The starting design is a helical minibinder of 76 residues, set against a cytosolic fatty-acid binding proteins domain-containing protein. Its structures and all the effects on binding described here are computed, and however reasonable they look, none has been measured.

Target sequence: MTIKLRAHHLLCMLTYIGKGYSVAFTENYDRIIARIAAGEDILIQEGPDDVCQPLLGDSDPHCFRDSVVERDAKAAADVGLLLGKTIQAGDVLTLDGETVARFRGAFGQGTTRTACAGCEWFDLCSTISKADYADTRLQLPSL

Starting design: GSKLEKLKEEFKELLKNLPEDEEELLELMKKIMEKYEDLKEEAMEIFKESMEELGVKNPVDLMWVFQQAVFGAKHQ

Here is the predicted structure of the unmutated complex.
């Protein structure tokens, strides 16, 4: 099975603490995070992804806003620079503990946060990063 | 003191006397933000400073609730 993610969710999941828009959203996100932590493949895609699924019934879905589409482009660029390769729709990747640690290190230094500018969650995500990602749901063993 | 200083004092008093119930905490934070609506742009930084100065043990939990008081009146 393959998890479908838009590019900026590669960054947002680093600071996900099990809280969000609704119980349906967090229950879905928790399942996705567990699958990622188990090593399931991630397919990068444009537009609403598996994380967005519970939000698609809203009268003004967040996932289709132009600001979120622009954030995907910025996130893909930042992650691509970190990894030394192009990140685009159709790419498949998996995450391990080393890669997540690299993403979190760069996120904490602000080098991958071009997409975060103007985000209502900016300060919360910064606080989580300063707390060394304690209580985040994405936890990969580094044994 | 200035209105900014008064806001900081209200945040510090709240942080020293946290209710056990998160819903009550959210309501108290909303009341402060209503009283200081004209300082909404400054409020996040002042709240962060207040948490740092008091050395709070649970900054992520507190920031989550405060985020909802500032931005997510309906669901954030």
């Amino acid at each position: 099975m393959t998890i479908k993610l838009r590019a900026h969710h590669l960054l947002c999941m680093l600071t996900y603490i099990g809280k969000g828009y609704s119980v349906a959203f967090t229950e879905n996100y928790d399942r996705i995070i567990a699958r990622i932590a188990a090593g399931e493949d991630i397919l990068i895609q444009e537009g609403p992804d598996d994380v967005c699924q519970p939000l698609l019934g809203d009268s003004d879905p967040h996932c289709f806003r132009d600001s979120v589409v622009e954030r995907d482009a910025k996130a893909a660029a930042d992650v691509g620079l970190l990894l030394g390769k192009t990140i685009q729709a159709g790419d498949v990747l998996t995450l391990d503990g080393e890669t997540v640690a690299r993403f979190r290190g760069a996120f904490g230094q602000g080098t991958t946060r071009t997409a975060c500018a103007g985000c209502e969650w900016f300060d919360l995500c910064s606080t989580i990063s300063k707390a060394d990602y304690a209580d985040t749901r994405l936890q990969l063993p580094s044994l | 003191g200035s209105k900014l200083e008064k806001l900081k004092e209200e945040f510090k008093e709240l942080l020293k006397n946290l209710p056990e119930d998160e819903e009550e905490l959210l309501e108290l934070m909303k009341k402060i933000m209503e009283k200081y609506e004209d300082l909404k742009e400054e409020a996040m930084e002042i709240f962060k400073e207040s948490m740092e100065e008091l050395g709070v043990k649970n900054p992520v939990d507190l920031m989550w609730v405060f985020q909802q008081a500032v931005f997510g009146a309906k669901h954030q």

The binder's fourth helix supplies most of the interface. Its Val60 rests on the target's Thr127 and Ile128, Met63 on Leu124 and Thr127, and Trp64 on Lys19, Trp121 and Leu124. Further along, Gln67 lies against the target's Trp121 and hydrogen-bonds to the backbone of Glu120, a residue that Phe71 also touches.

From the binder's third helix, Met44 and Lys48 meet the target's Asp123. Lys48 forms a salt bridge there, but also sits near the like charge of the target's Lys130. Glu22, in the binder's second helix, pairs with the target's Lys19.

## Candidate 1: position 67

With Q67R, predicted affinity decreases. The arginine stays against the target's Trp121 and forms a salt bridge with Glu120, but the glutamine's hydrogen bond to the Glu120 backbone is gone. An exposed charge pair may be too little compensation for placing a charge beside this largely nonpolar patch.

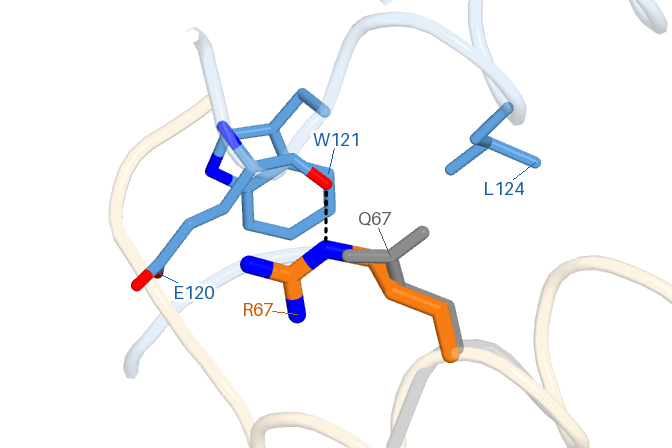
Q67R beside the target's Glu120, Trp121 and Leu124, with the old side chain in gray, the new one in orange and target residues in blue. Dashes in these pictures mark polar contacts in a single prediction; the text goes by what most predictions agree on, which may be fewer bonds.

## Candidate 2: positions 63 and 67

M63S + Q67R is a much poorer predicted binder than the start, and the complex cannot be modelled reliably. Since Q67R alone costs less, the extra damage points to M63S. Serine is probably too short and polar to cover the target's Leu124 and Thr127 as methionine does.

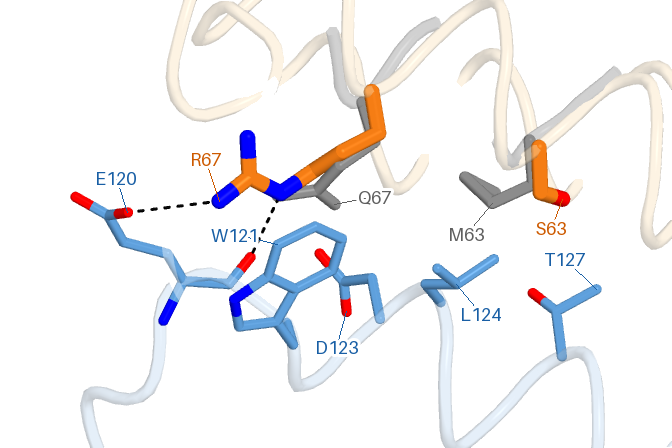
M63S + Q67R, with the target's Glu120, Trp121, Asp123, Leu124 and Thr127.

## Candidate 3: positions 45 and 65

E45R + V65I is predicted to improve binding. Neither original residue holds a steady contact with the target, nor does Ile65, while Arg45 just grazes the target's Asp123. The binder shifts, bringing its Pro59 onto Thr127 and its Met63 onto Asp123. A positive charge plausibly suits the neighborhood of that aspartate better than a negative one, though the two swaps are not separated here. Both are carried forward.

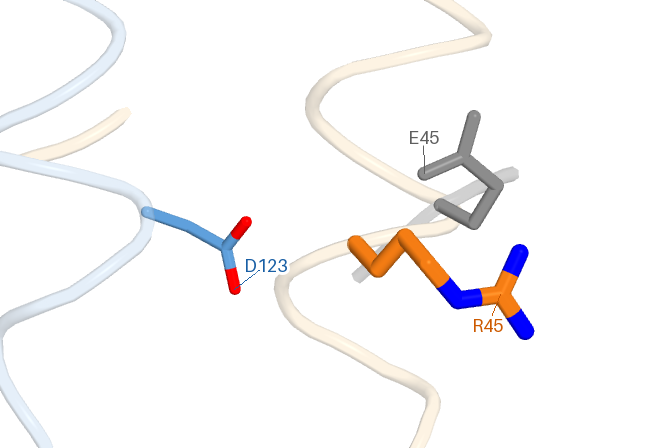
E45R and the target's Asp123.

## Candidate 4: positions 48 and 63

Computed binding goes down with K48G + M63F. Glycine gives up the lysine's salt bridge to the target's Asp123, while phenylalanine reaches the same residues as Met63. The binder moves, its Pro59 leaving Thr127 and its Gln76 meeting Trp121. Glycine may loosen the third helix, or the rigid ring may fit less well than a flexible methionine.

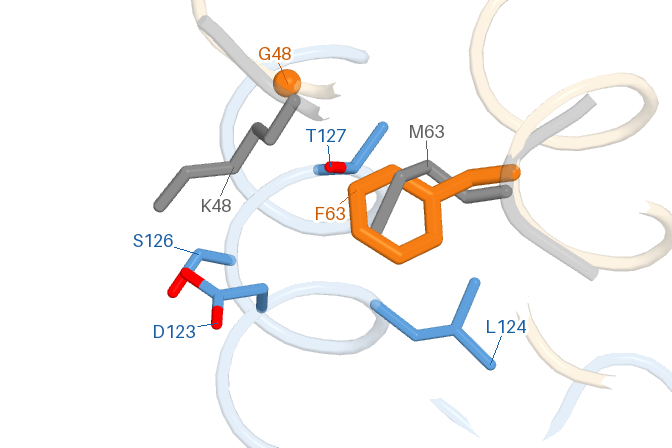
K48G + M63F near the target's Asp123, Leu124, Ser126 and Thr127.

## Candidate 5: positions 45 and 52

Predicted binding is weaker for R45E + E52D. In the best design so far, the binder's Glu52 forms a salt bridge with the target's Lys130, and the shorter aspartate keeps it. The restored Glu45, however, puts a negative charge near the target's Asp123, and the binder's Lys48 no longer nestles against that residue. Repulsion is a likely cause, although the shortening at position 52 could contribute.

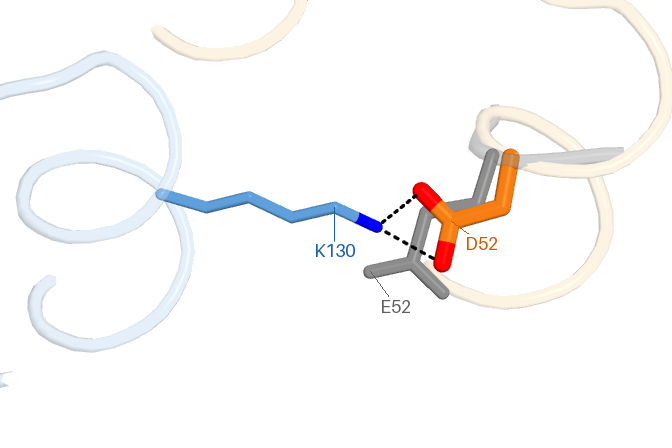
E52D and the target's Lys130.

## Candidate 6: positions 44 and 64

M44R + W64E sharply lowers predicted affinity and leaves no dependable binding geometry. Before the swaps, Met44 touches the target's Asp123, and Trp64 spreads across Lys19, Gly20, Trp121 and Leu124. Replacing that broad ring with a small charged group seems the greater disruption, but both swaps remove nonpolar surface.

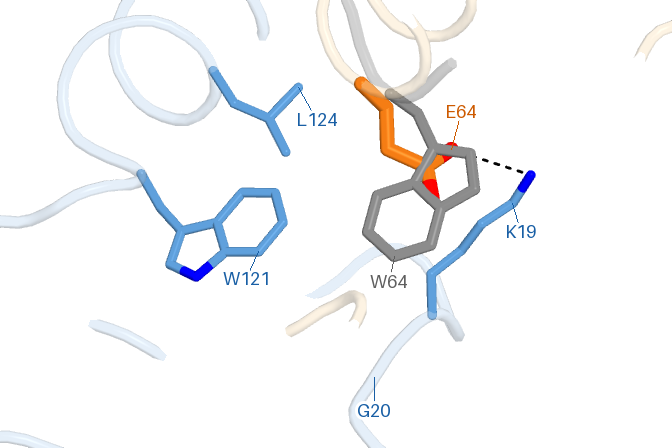
W64E among the target's Lys19, Gly20, Trp121 and Leu124.

## Candidate 7: positions 45 and 71

R45L + F71H is a poorer predicted binder. Leucine brushes the target's Asp123 as arginine does, and histidine takes over the phenylalanine's contact with Glu120, but the binder's Pro59 comes off Thr127. The cost could lie in the lost positive charge or in the smaller, more polar ring.

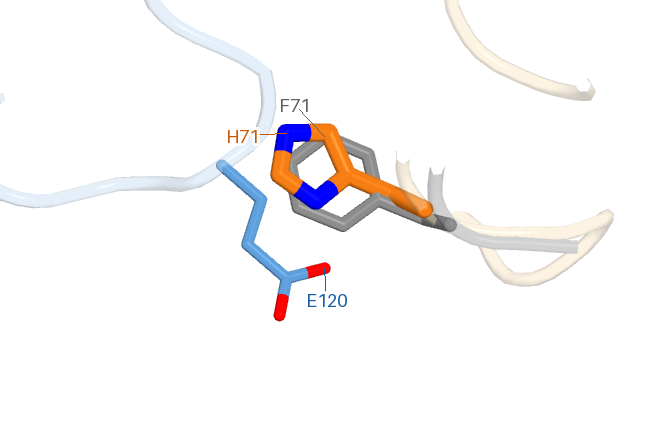
F71H against the target's Glu120.

## Candidate 8: positions 52 and 67

With E52H + Q67M, computed binding goes down steeply. His52 loses the salt bridge to the target's Lys130, and Met67 trades the hydrogen bond to the Glu120 backbone for contact with Leu124, while staying on Trp121. The binder repositions so that its Met63 leaves Thr127 and its Gln76 reaches Tyr21. Removing polar anchors at both ends of the site may be what lets it slip.

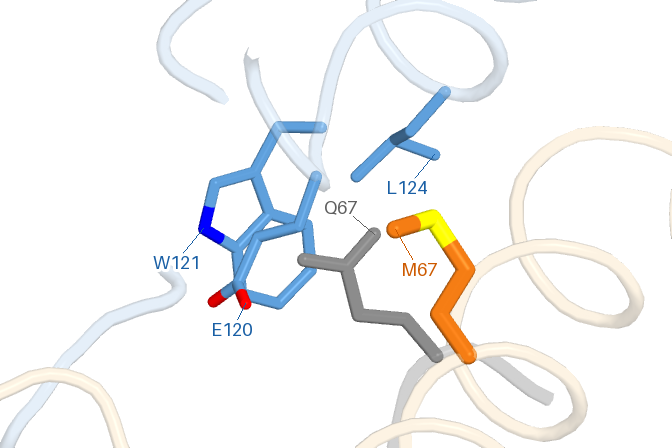
Q67M with the target's Glu120, Trp121 and Leu124.

## Candidate 9: position 64

W64R on its own is predicted to impair binding severely. Of the target surface that tryptophan covers, arginine retains only Lys19, letting go of Gly20, Trp121 and Leu124. This patch appears to need a broad nonpolar face, which a narrow, charged side chain cannot offer.

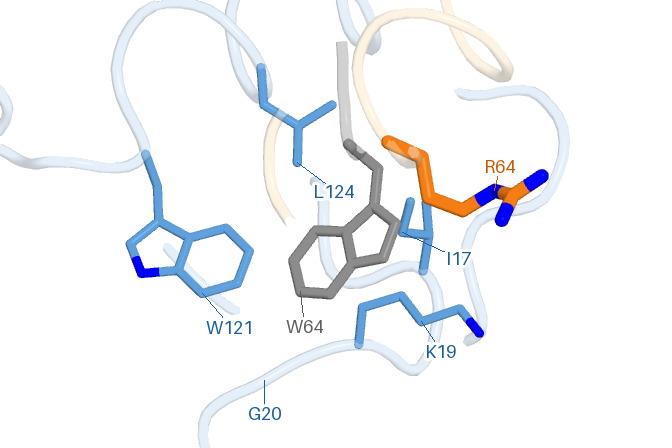
W64R and the target's Ile17, Lys19, Gly20, Trp121 and Leu124.

## Candidate 10: position 51

Predicted affinity increases with M51I. In the third helix, Met51 only skims the target's Thr127, and isoleucine makes no lasting contact at all. The other change, the binder's Asp61 coming near the target's Asp135, would ordinarily be unfavorable, so the contacts do not explain the gain. Ile51 joins Arg45 and Ile65 in the best design so far.

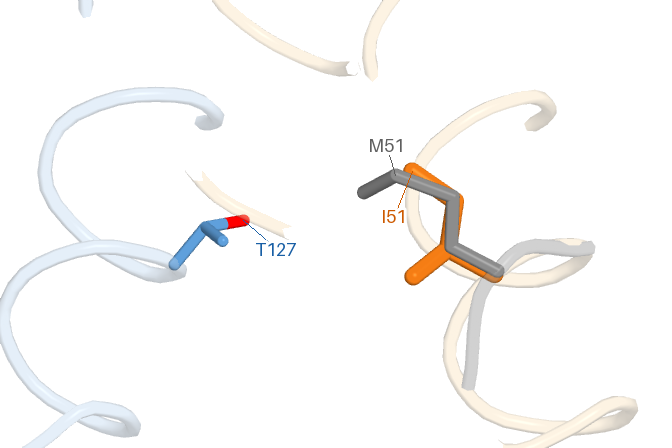
M51I near the target's Thr127.

## Candidate 11: positions 3 and 14

K3R + L14V leaves predicted binding essentially unchanged. Both positions lie in the binder's first helix, with no steady target contact before or after. The binder's Gln67 picks up Leu124 and its Asp61 moves away from Asp135, to no evident benefit. The swaps are not kept.

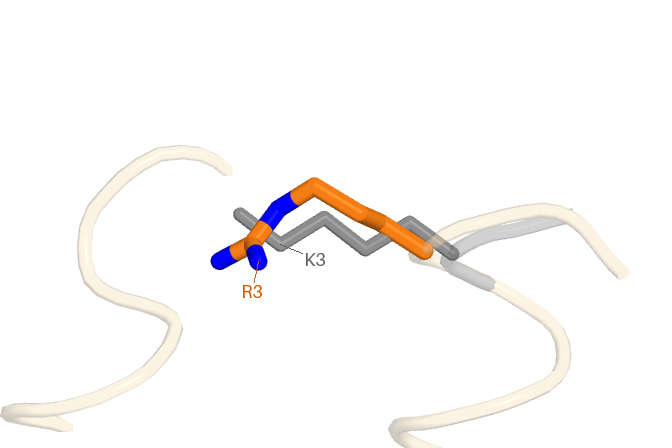
K3R, with no target residue close enough to be drawn.

## Candidate 12: positions 48 and 64

K48N + W64K is a far poorer predicted binder, with no trustworthy placement on the target. It removes both the salt bridge from Lys48 to the target's Asp123 and the ring covering Trp121 and Leu124. Given the result for W64R, the charge at position 64 may be enough to explain this.

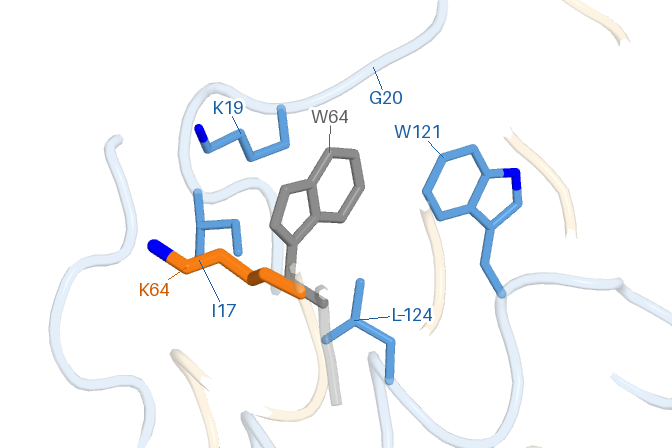
W64K with the target's Ile17, Lys19, Gly20, Trp121 and Leu124.

## Candidate 13: positions 63 and 71

Predicted binding is much weaker with M63L + F71T, and the binder's position becomes uncertain. Leucine is nonpolar, but its branched shape may not follow the target's Asp123, Leu124 and Thr127 as methionine does. Threonine, meanwhile, offers far less surface to Glu120 than phenylalanine. Either swap could be responsible.

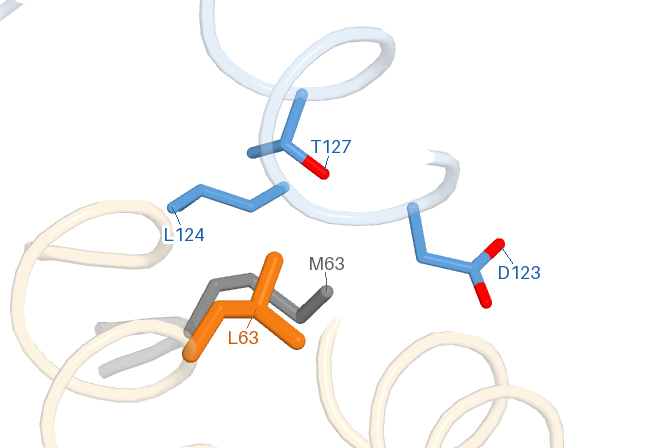
M63L beside the target's Asp123, Leu124 and Thr127.

## Candidate 14: positions 71 and 76

F71L + Q76E lowers computed binding. Leucine hardly reaches the target's Glu120, and at the binder's tail, glutamate loses the glutamine's faint contact with Tyr21. The result is consistent with a preference for a large ring at position 71, though the added negative charge may also matter.

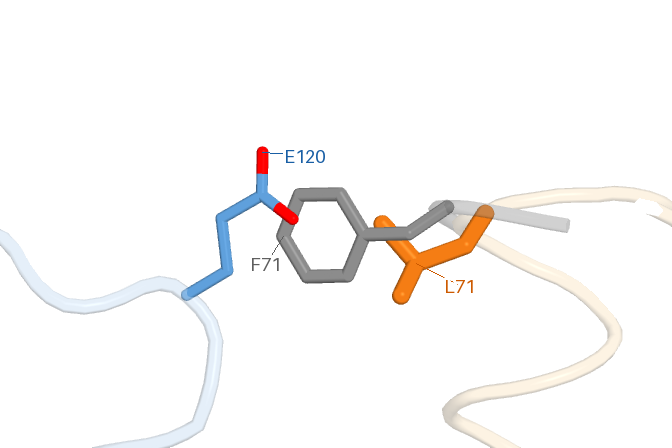
F71L and the target's Glu120.

## Candidate 15: position 3

With K3R alone, predicted affinity holds about level. Neither side chain engages the target, and the charge is conserved. The binder's Asp61 again moves away from the target's Asp135, suggesting that this proximity matters little. Lys3 stays.

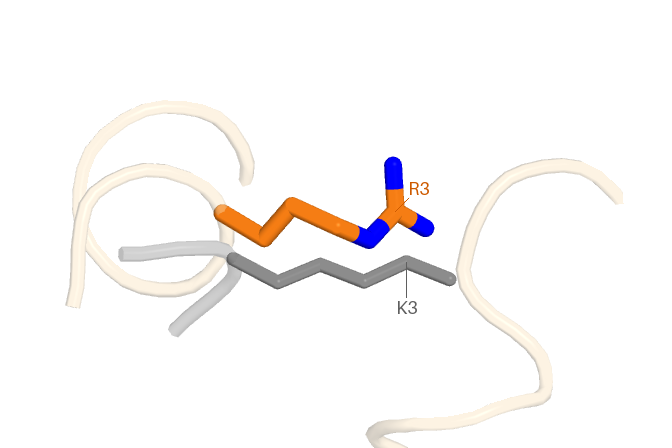
K3R, shown without target residues because none lies near enough.

## Candidate 16: positions 48 and 67

K48A + Q67F is a better predicted binder. Alanine surrenders the salt bridge to the target's Asp123 and only lightly touches Thr127. Gln67 by this stage contacts just Trp121, whereas phenylalanine lies against both Trp121 and Glu120. The binder's His75 gains Tyr21, while its Pro59 leaves Thr127 and its Trp64 leaves Leu124.

An aromatic ring plausibly suits the target's tryptophan, and alanine, unlike glycine, favors a helix. Neither swap is tested alone, so the credit stays with the pair, and both are carried forward.

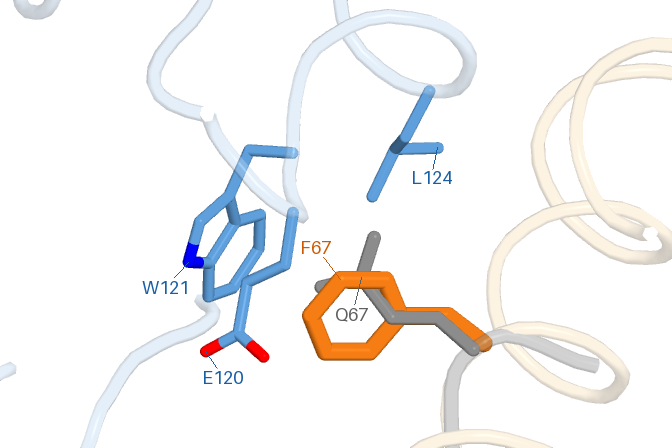
Q67F with the target's Glu120, Trp121 and Leu124.

## Candidate 17: position 59

P59L greatly decreases predicted affinity. Proline and leucine both make only marginal contact with the target's Thr127, but the binder's Val60 loses its hold on that residue and its Glu52 no longer lies snugly against Lys130. Proline may set the shape of the fourth helix's start, positioning its neighbors.

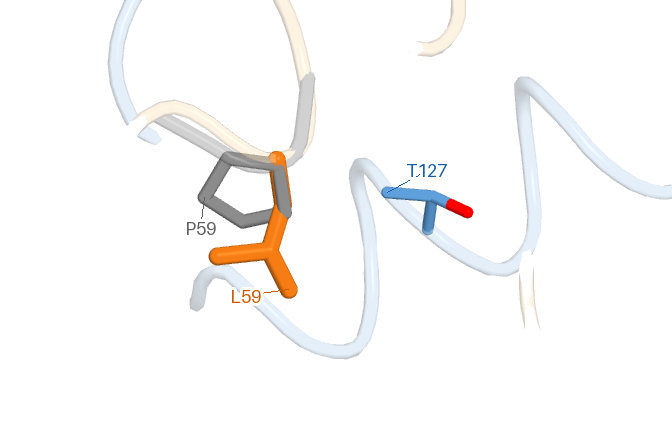
P59L next to the target's Thr127.

## Candidate 18: position 63

Computed binding falls a long way with M63N, and no reliable complex emerges. As with serine, a short polar side chain replaces the methionine that spans the target's Asp123, Leu124 and Thr127. This single swap supports the inference that the position needs nonpolar reach.

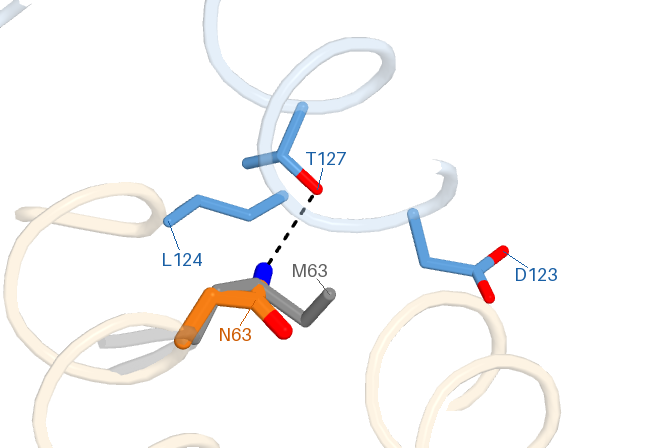
M63N and the target's Asp123, Leu124 and Thr127.

## The final design

The best design overall is candidate 16, carrying E45R + K48A + M51I + V65I + Q67F. Its predicted binding is much stronger than that of the start, and its interface is modelled with confidence.

Final design: GSKLEKLKEEFKELLKNLPEDEEELLELMKKIMEKYEDLKEEAMRIFAESIEELGVKNPVDLMWIFFQAVFGAKHQ

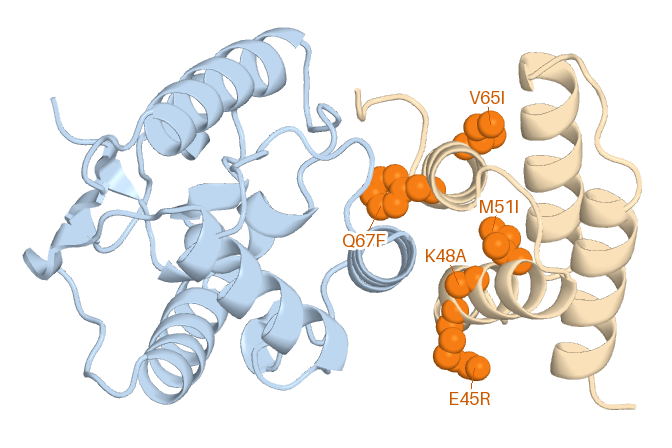
The whole final complex, with the target in pale blue, the binder in pale orange and the side chains that differ from the start as orange spheres.

## What the target wants

The predictions favor a nonpolar face on the binder's fourth helix. The clearest needs are a long, flexible methionine at position 63, over the target's Asp123, Leu124 and Thr127, and a broad tryptophan at 64, against Lys19 and Trp121. Val60 covers the target's Thr127 and Ile128, with Pro59 apparently holding it in place. Phenylalanines at 67 and 71 suit the region of Trp121 and Glu120, though that evidence comes from paired swaps.

Around this face, the favored design sets Met44 and Arg45 by the target's Asp123 and pairs Glu52 with Lys130. Its tail adds contacts from His75 to the target's Tyr21 and Glu120, and from Gln76 to Gly20, Ser22 and Val23. Isoleucine is preferred to methionine at position 51 for reasons that remain unclear, and the salt bridge from position 48 is dispensable, at least alongside Phe67.

The predictions argue against short polar residues at 63, charges at 64, arginine at 67 and leucine at 59. More tentatively, they disfavor a negative charge at 45, glycine at 48, loss of the acid at 52 and smaller side chains at 71.